User: The target is acylphosphatase from Halorhodospira halophila: MTTTQEKTRCTISGRVQGVCFRAATQEQAVRLGVTGYARNLRDGRVEVLACGPPEAVAQLREWLHEGPPAATVESVACEPADDPAPAEFSVG

The starting nanobody, numbered sequentially along its chain, is: QLQLVESGGGLVQAGGSLRLSCTASGSTYSEGWFRQGPGKEREFVAVIFIKTGREYYVDSVKGRFTISRDNAKNTLYLQMNSLKSEDTAVYYCAAAESSYSGYSYWGKGTRVTVSS

The predicted pose of the binder on its target:
Amino acid sequence: MTTTQEKTRCTISGRVQGVCFRAATQEQAVRLGVTGYARNLRDGRVEVLACGPPEAVAQLREWLHEGPPAATVESVACEPADDPAPAEFSVG
Amino acid sequence: QLQLVESGGGLVQAGGSLRLSCTASGSTYSEGWFRQGPGKEREFVAVIFIKTGREYYVDSVKGRFTISRDNAKNTLYLQMNSLKSEDTAVYYCAAAESSYSGYSYWGKGTRVTVSS
Repeated sequence: MTTTQEKTRCTISGRVQGVCFRAATQEQAVRLGVTGYARNLRDGRVEVLACGPPEAVAQLREWLHEGPPAATVESVACEPADDPAPAEFSVG
Repeated sequence: QLQLVESGGGLVQAGGSLRLSCTASGSTYSEGWFRQGPGKEREFVAVIFIKTGREYYVDSVKGRFTISRDNAKNTLYLQMNSLKSEDTAVYYCAAAESSYSGYSYWGKGTRVTVSS
């Protein structure tokens, strides 16, 4: 019996591009054992896929509201995802 | 050091309600509930982040369970409504002291039995 796995896609708004947001998210995800990706969207937002134990995903989602020091996060909107869970956490 | 003490477990009929409490002696970053059912691994139930008040739940309990905290009493609660036999487990209170630590502090657990 394995622990339940969660897959969540979050869209982050604010001053979140050009401030090392994706790299910082990757660092947090690796520490938490969360796989997925962080990628810039053309409209200035960042999209994050988070896959892993629900408690680890919850901790990553909470961190996304803060971000790295140079970022200003205005909103984090998350919904369930159907994506296949990647083996690692990538930056795109 | 951080110490966690749970209470409020017991026997309850399916469809019933129960409220678990956990007192914490110290500062915490997040506080949560986990449970371990018979023959199963421990699983996440809910967490509250103390600074922001944001709550996160495992899907199987959304709409039925509510996590809350009374900051004046340093007491974490889990209100469990519409209980099902599948909710039978030992419930553990757990805490993280910082965003860099995992859940390093655990209570001894309180047993919840849901009978049909």

Advisor: Every structure and outcome here is predicted by a model, and none has been checked by experiment.

User: What does p.Arg54His do to the nanobody?

Advisor: It makes a far poorer predicted binder than the starting design. Binder Arg54 forms a salt bridge with target Glu62 and rests against that residue and His65, both on a helix. Histidine is shorter and mostly uncharged, which may explain why the variant has no reliable binding pose.

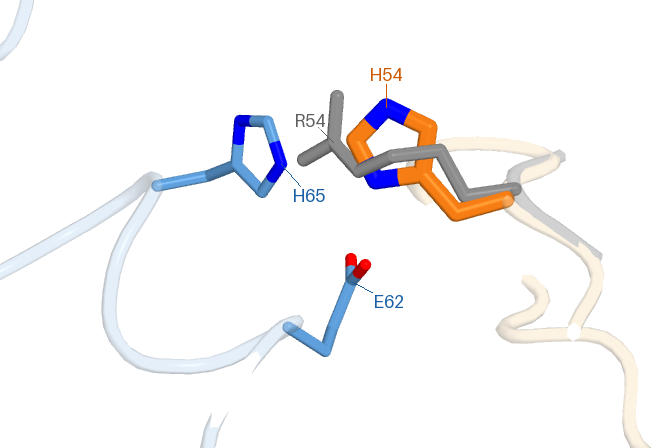
The swap p.Arg54His is overlaid on the earlier pose near Glu62 and His65, with the old side chain gray, the new one orange and target residues blue. Throughout, dashed lines are the polar contacts of just the one model drawn; the description keeps to bonds found in a majority of the models.

User: What about p.Val47Trp?

Advisor: The calculation strongly disfavors it. Binder Val47 only grazes target Ala58, and with tryptophan no convincing complex emerges. The bulky indole probably needs more room than this position offers.

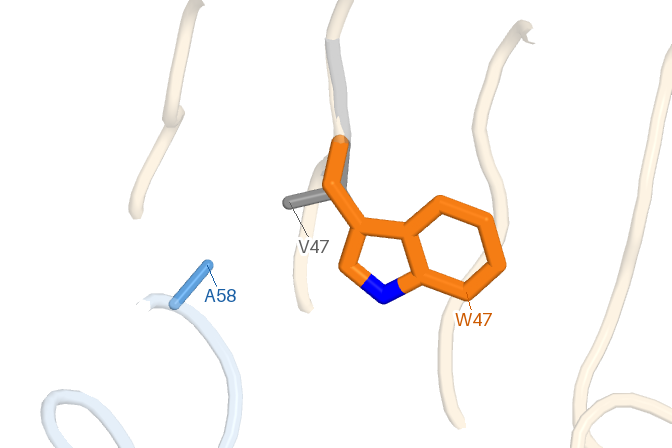
Target Ala58 is shown with p.Val47Trp on the earlier pose.

User: And p.Thr52Ser?

Advisor: This is a better predicted binder and becomes the incumbent, the design that further swaps build on. Serine keeps threonine's hydrogen bond to target Glu62 but gives up its packing there, and a backbone hydrogen bond between binder Ser99 and target Gln59 disappears. The hydroxyl seems sufficient, though these losses do not explain the gain.

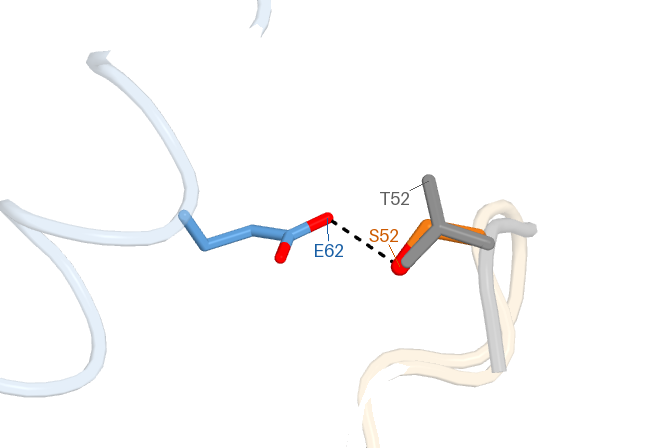
The swap p.Thr52Ser appears beside target Glu62.

User: How do p.Tyr56Ile and p.Tyr100Asp fare together?

Advisor: They are predicted to be very harmful, leaving the nanobody's placement uncertain. Binder Tyr56 lies against target Ala58 and Arg61 and hydrogen-bonds to Glu62, while binder Tyr100 leans on target Arg31. Both rings and their hydroxyls go at once, so either swap could be responsible.

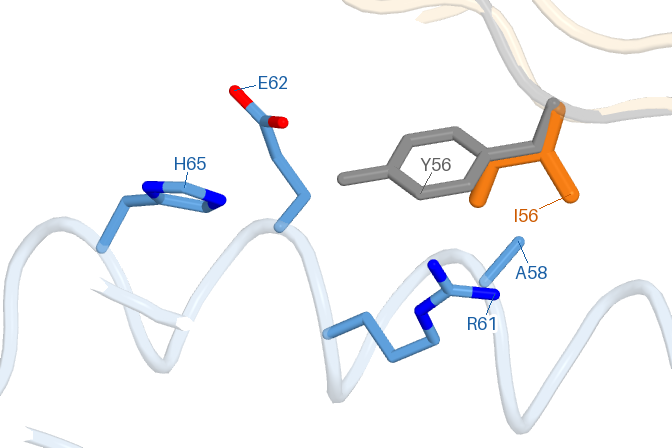
Target Ala58, Arg61, Glu62 and His65 accompany p.Tyr56Ile on the earlier pose.

User: What happens with p.Phe49Leu plus p.Ser99Arg?

Advisor: The variant is a much poorer predicted binder, with no dependable pose. Binder Phe49 covers target Ala58, Gln59 and Glu62, whereas Ser99 just brushes the target's Gln28, Leu32 and Gln59. Leucine may cover the helix less well, or arginine may crowd its surroundings.

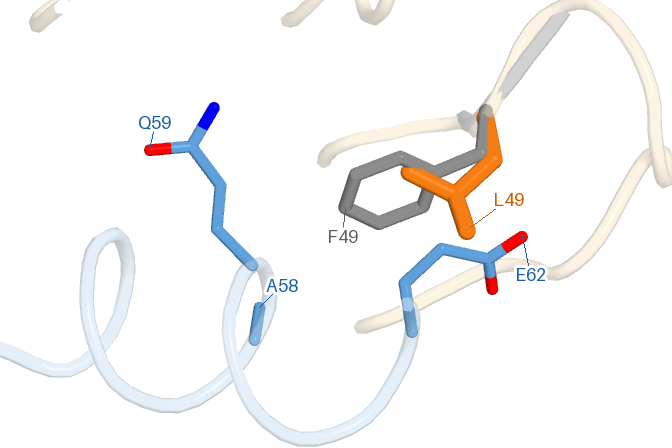
The earlier pose carries p.Phe49Leu near target Ala58, Gln59 and Glu62.

User: And p.Arg54Lys with p.Tyr100His?

Advisor: This pair is heavily disfavored, and the model cannot place it with confidence. Lysine keeps the positive charge but may not reproduce arginine's bridge to target Glu62 or its contact with His65. Histidine offers target Arg31 a smaller ring than tyrosine does. Their effects cannot be separated.

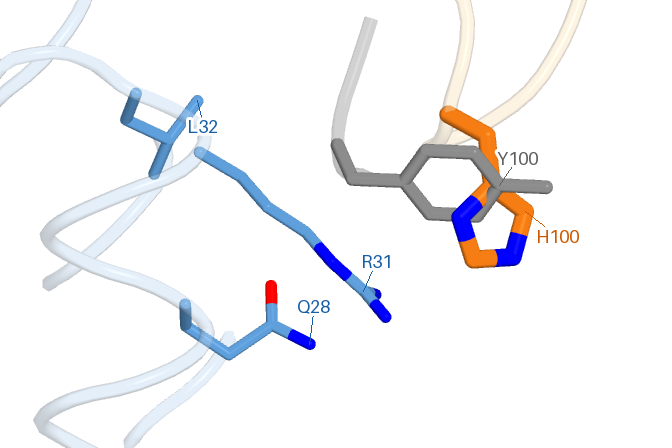
The swap p.Tyr100His is set on the earlier pose with target Gln28, Arg31 and Leu32.

User: How does p.Ser30Arg compare?

Advisor: It is predicted to be helpful and joins Ser52 in the incumbent. Serine hardly reaches target Gln59, but arginine lies against it, hydrogen-bonds to it and forms a salt bridge with target Glu55. Elsewhere, binder Arg54 regains packing on target Glu62, and binder Val58 meets target Pro54. These gains apparently outweigh two costs: binder Phe34 leaves target Glu55, and binder Asp59 approaches the similarly charged target Glu6.

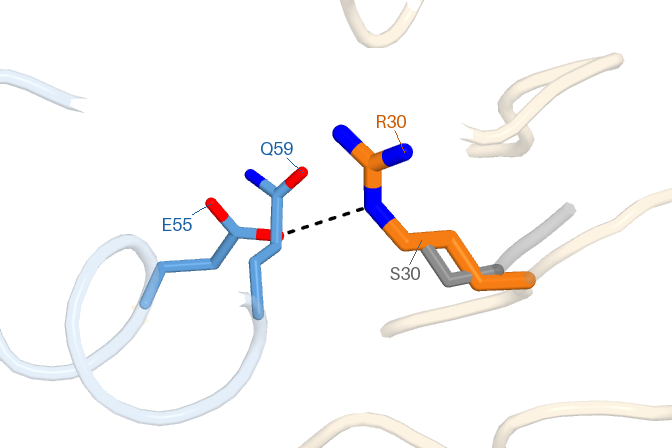
Target Glu55 and Gln59 are drawn with p.Ser30Arg.

User: What does p.Glu97Leu do?

Advisor: It is predicted to be harmless but brings no clear benefit, so the incumbent keeps Glu97. Neither side chain makes a lasting target contact, which may be why the change matters little. Binder Arg54 loses its packing on target Glu62 without evident cost.

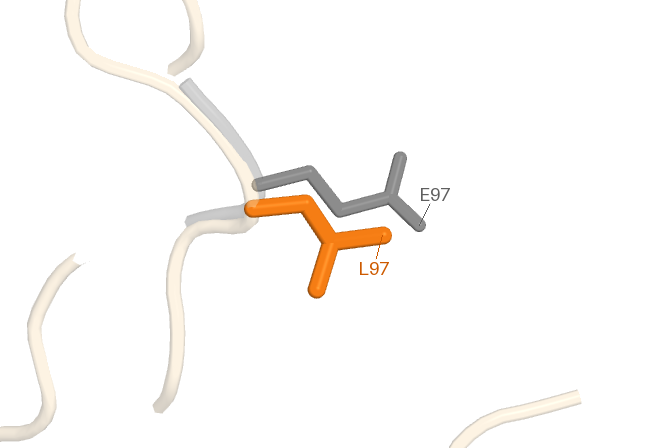
The swap p.Glu97Leu is shown with no target residue near enough to draw.

User: What about p.Val47Met with p.Tyr56Arg?

Advisor: A far poorer predicted binder results, without a trustworthy pose. Arginine replaces a ring that spans target Ala58, Arg61 and Glu62 and hydrogen-bonds to the last. Its charge might be repelled by Arg61, or methionine might be too long for valine's place near Ala58.

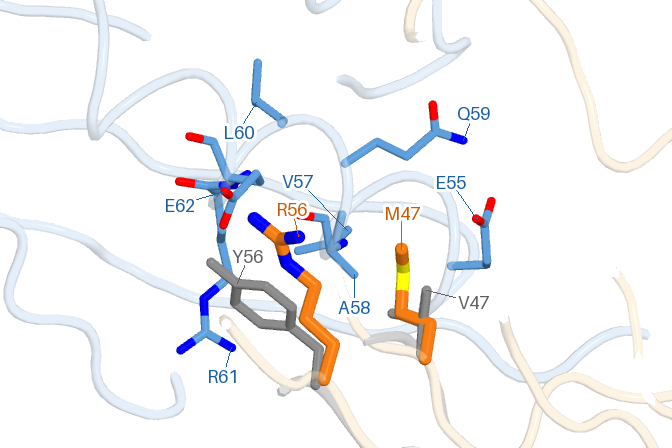
Both p.Tyr56Arg and p.Val47Met are overlaid on the earlier pose, with target residues including Ala58, Arg61 and Glu62.

User: And p.Tyr103Phe?

Advisor: The calculation disfavors it by a wide margin. Binder Tyr103 rests on target Glu55 and hydrogen-bonds to it, while phenylalanine holds no stable contact. The pose shifts: binder Arg30 loses its bridge to target Glu55 and its packing on Gln59, and binder Phe49 parts from target Ala58. Since only a hydroxyl is removed, that group likely helps hold the whole arrangement.

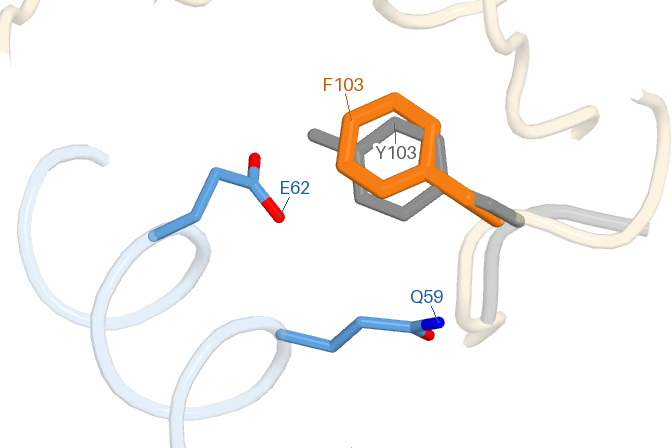
Target Gln59 and Glu62 appear with p.Tyr103Phe, the old binder laid onto the new pose.

User: How about p.Tyr56Asp and p.Ser99Tyr?

Advisor: Together they are predicted to be severely harmful, and no clear binding mode remains. Aspartate removes the ring at binder position 56 and puts a negative charge near its hydrogen-bond partner, target Glu62. Binder Ser99, now linked to target Arg31 by a backbone hydrogen bond, may also lack space for a tyrosine.

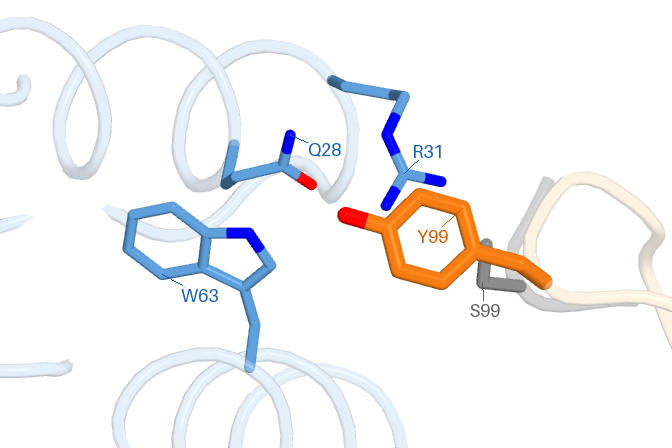
The swap p.Ser99Tyr is placed on the earlier pose near target Gln28, Arg31 and Trp63.

User: What is the outcome of p.Arg30Lys?

Advisor: Lysine gives a much poorer predicted binder whose position on the target is unresolved. Charge alone therefore seems insufficient. Arginine's longer reach and branched guanidinium group may be what lets it engage target Glu55 and Gln59 together.

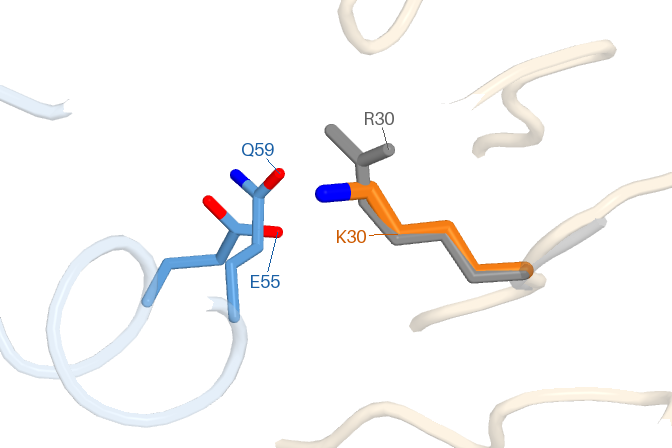
Target Glu55 and Gln59 are shown with p.Arg30Lys on the earlier pose.

User: And p.Tyr100Gln?

Advisor: It is strongly disfavored, yielding no credible pose. Binder Tyr100 only skims target Arg31 in the incumbent, so the contacts do not explain so large an effect. The ring might help shape its own loop.

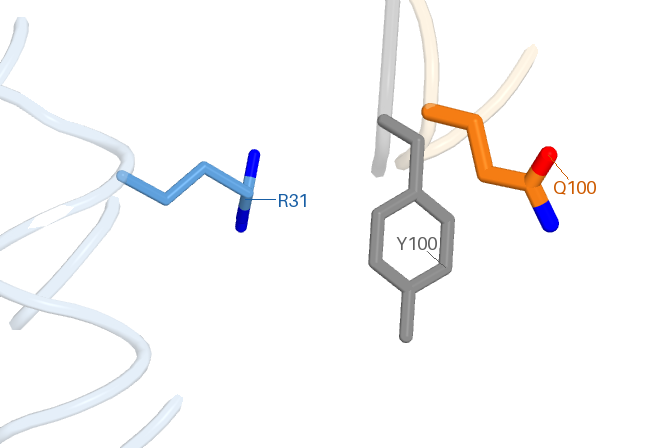
The earlier pose shows p.Tyr100Gln beside target Arg31.

User: What comes of p.Tyr29Asn with p.Arg54Trp?

Advisor: The combination is predicted to be very harmful, and its pose is unreliable. Binder Tyr29 has only a glancing contact with target Glu62, whereas Arg54 forms a salt bridge there that tryptophan cannot make. Losing the bridge is a plausible cause, as with histidine at this position, but asparagine may contribute.

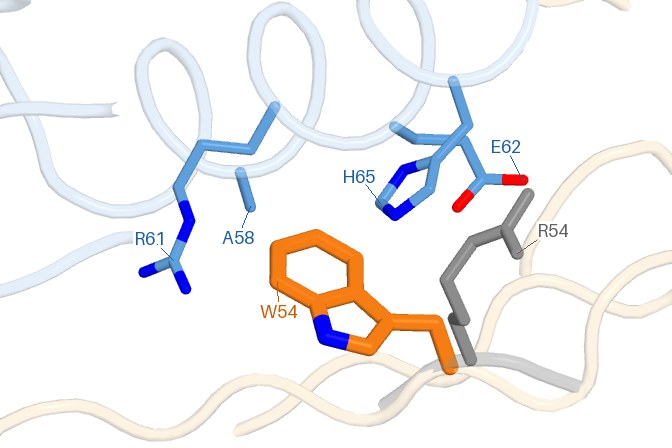
The swap p.Arg54Trp is drawn with target Ala58, Arg61, Glu62 and His65.

User: How does p.Phe49Arg fare?

Advisor: It is a far poorer predicted binder, with no settled placement. Although target Glu62 is acidic, the patch it forms with Ala58 and Gln59 seems to suit a flat, nonpolar ring better than a flexible, charged chain.

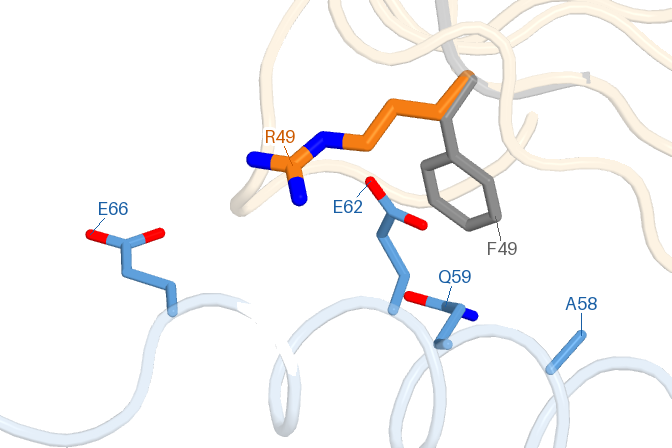
Target Ala58, Gln59, Glu62 and Glu66 accompany p.Phe49Arg on the earlier pose.

User: And p.Phe49Tyr with p.Tyr103Trp?

Advisor: The calculation sharply disfavors the pair and finds no convincing complex. Tyrosine adds a hydroxyl where binder Phe49 meets the target helix, and tryptophan removes the hydroxyl that bonds to target Glu55. That loss echoes p.Tyr103Phe, though neither swap is isolated here.

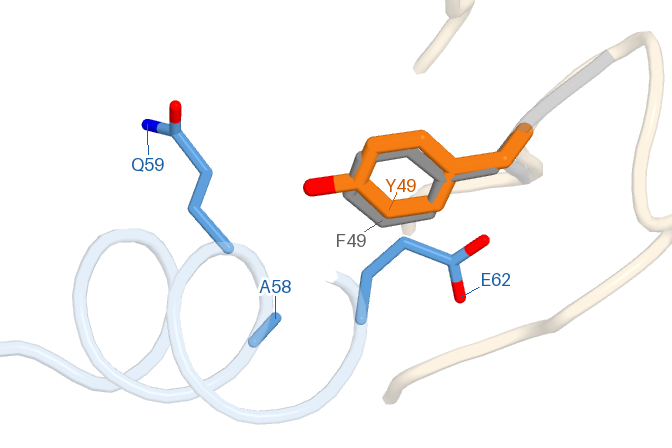
The swap p.Phe49Tyr is overlaid on the earlier pose by target Ala58, Gln59 and Glu62.

User: What about p.Ile50Leu and p.Glu55Thr in the nanobody?

Advisor: The calculation favors them, and both enter the incumbent. Neither binder position contacts the target consistently before or after, so the contacts leave the gain unexplained and neither swap can take sole credit.

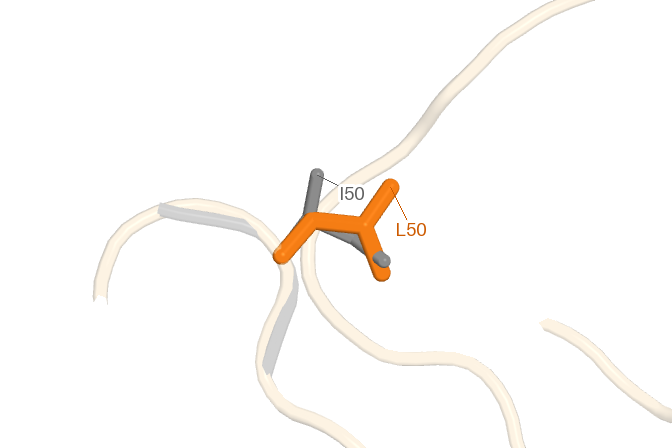
The swap p.Ile50Leu appears with no target residue in drawing range.

User: Which design is best overall?

Advisor: The one carrying p.Ser30Arg, p.Ile50Leu, p.Thr52Ser and p.Glu55Thr is a far better predicted binder than the start and has a confidently modelled interface. Its sequence is: QLQLVESGGGLVQAGGSLRLSCTASGSTYREGWFRQGPGKEREFVAVIFLKSGRTYYVDSVKGRFTISRDNAKNTLYLQMNSLKSEDTAVYYCAAAESSYSGYSYWGKGTRVTVSS

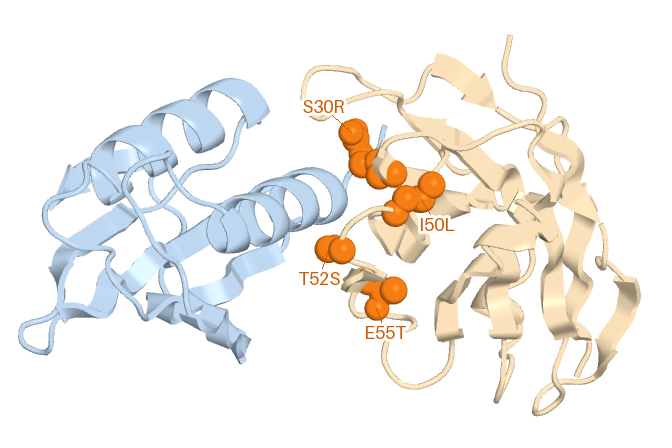
The whole final complex shows the target in pale blue and the binder in pale orange, with side chains that differ from the start as orange spheres.

User: What does this target want from a binder?

Advisor: The predictions favor giving each of two helical target glutamates an arginine and hydroxyl partners. Target Glu55 takes binder Arg30 and Tyr103, while target Glu62 takes binder Arg54, Tyr56 and the small Ser52. Binder aromatics supply the surrounding packing: Phe44 on target Pro54 and Glu55, Phe49 on Gln59 and Glu62, Tyr56 on Ala58, Arg61 and Glu62, and Tyr100 on Arg31.

Single swaps argue against lysine at binder position 30, tryptophan at 47, arginine at 49, histidine at 54, glutamine at 100 and phenylalanine at 103, so even conservative changes can be costly. Like charges remain close, binder Asp59 to target Glu6 and binder Lys62 to target Arg61, but no variant tests relieving them. Above all, the predictions favor keeping the arginines, hydroxyls and rings that face the target's helix.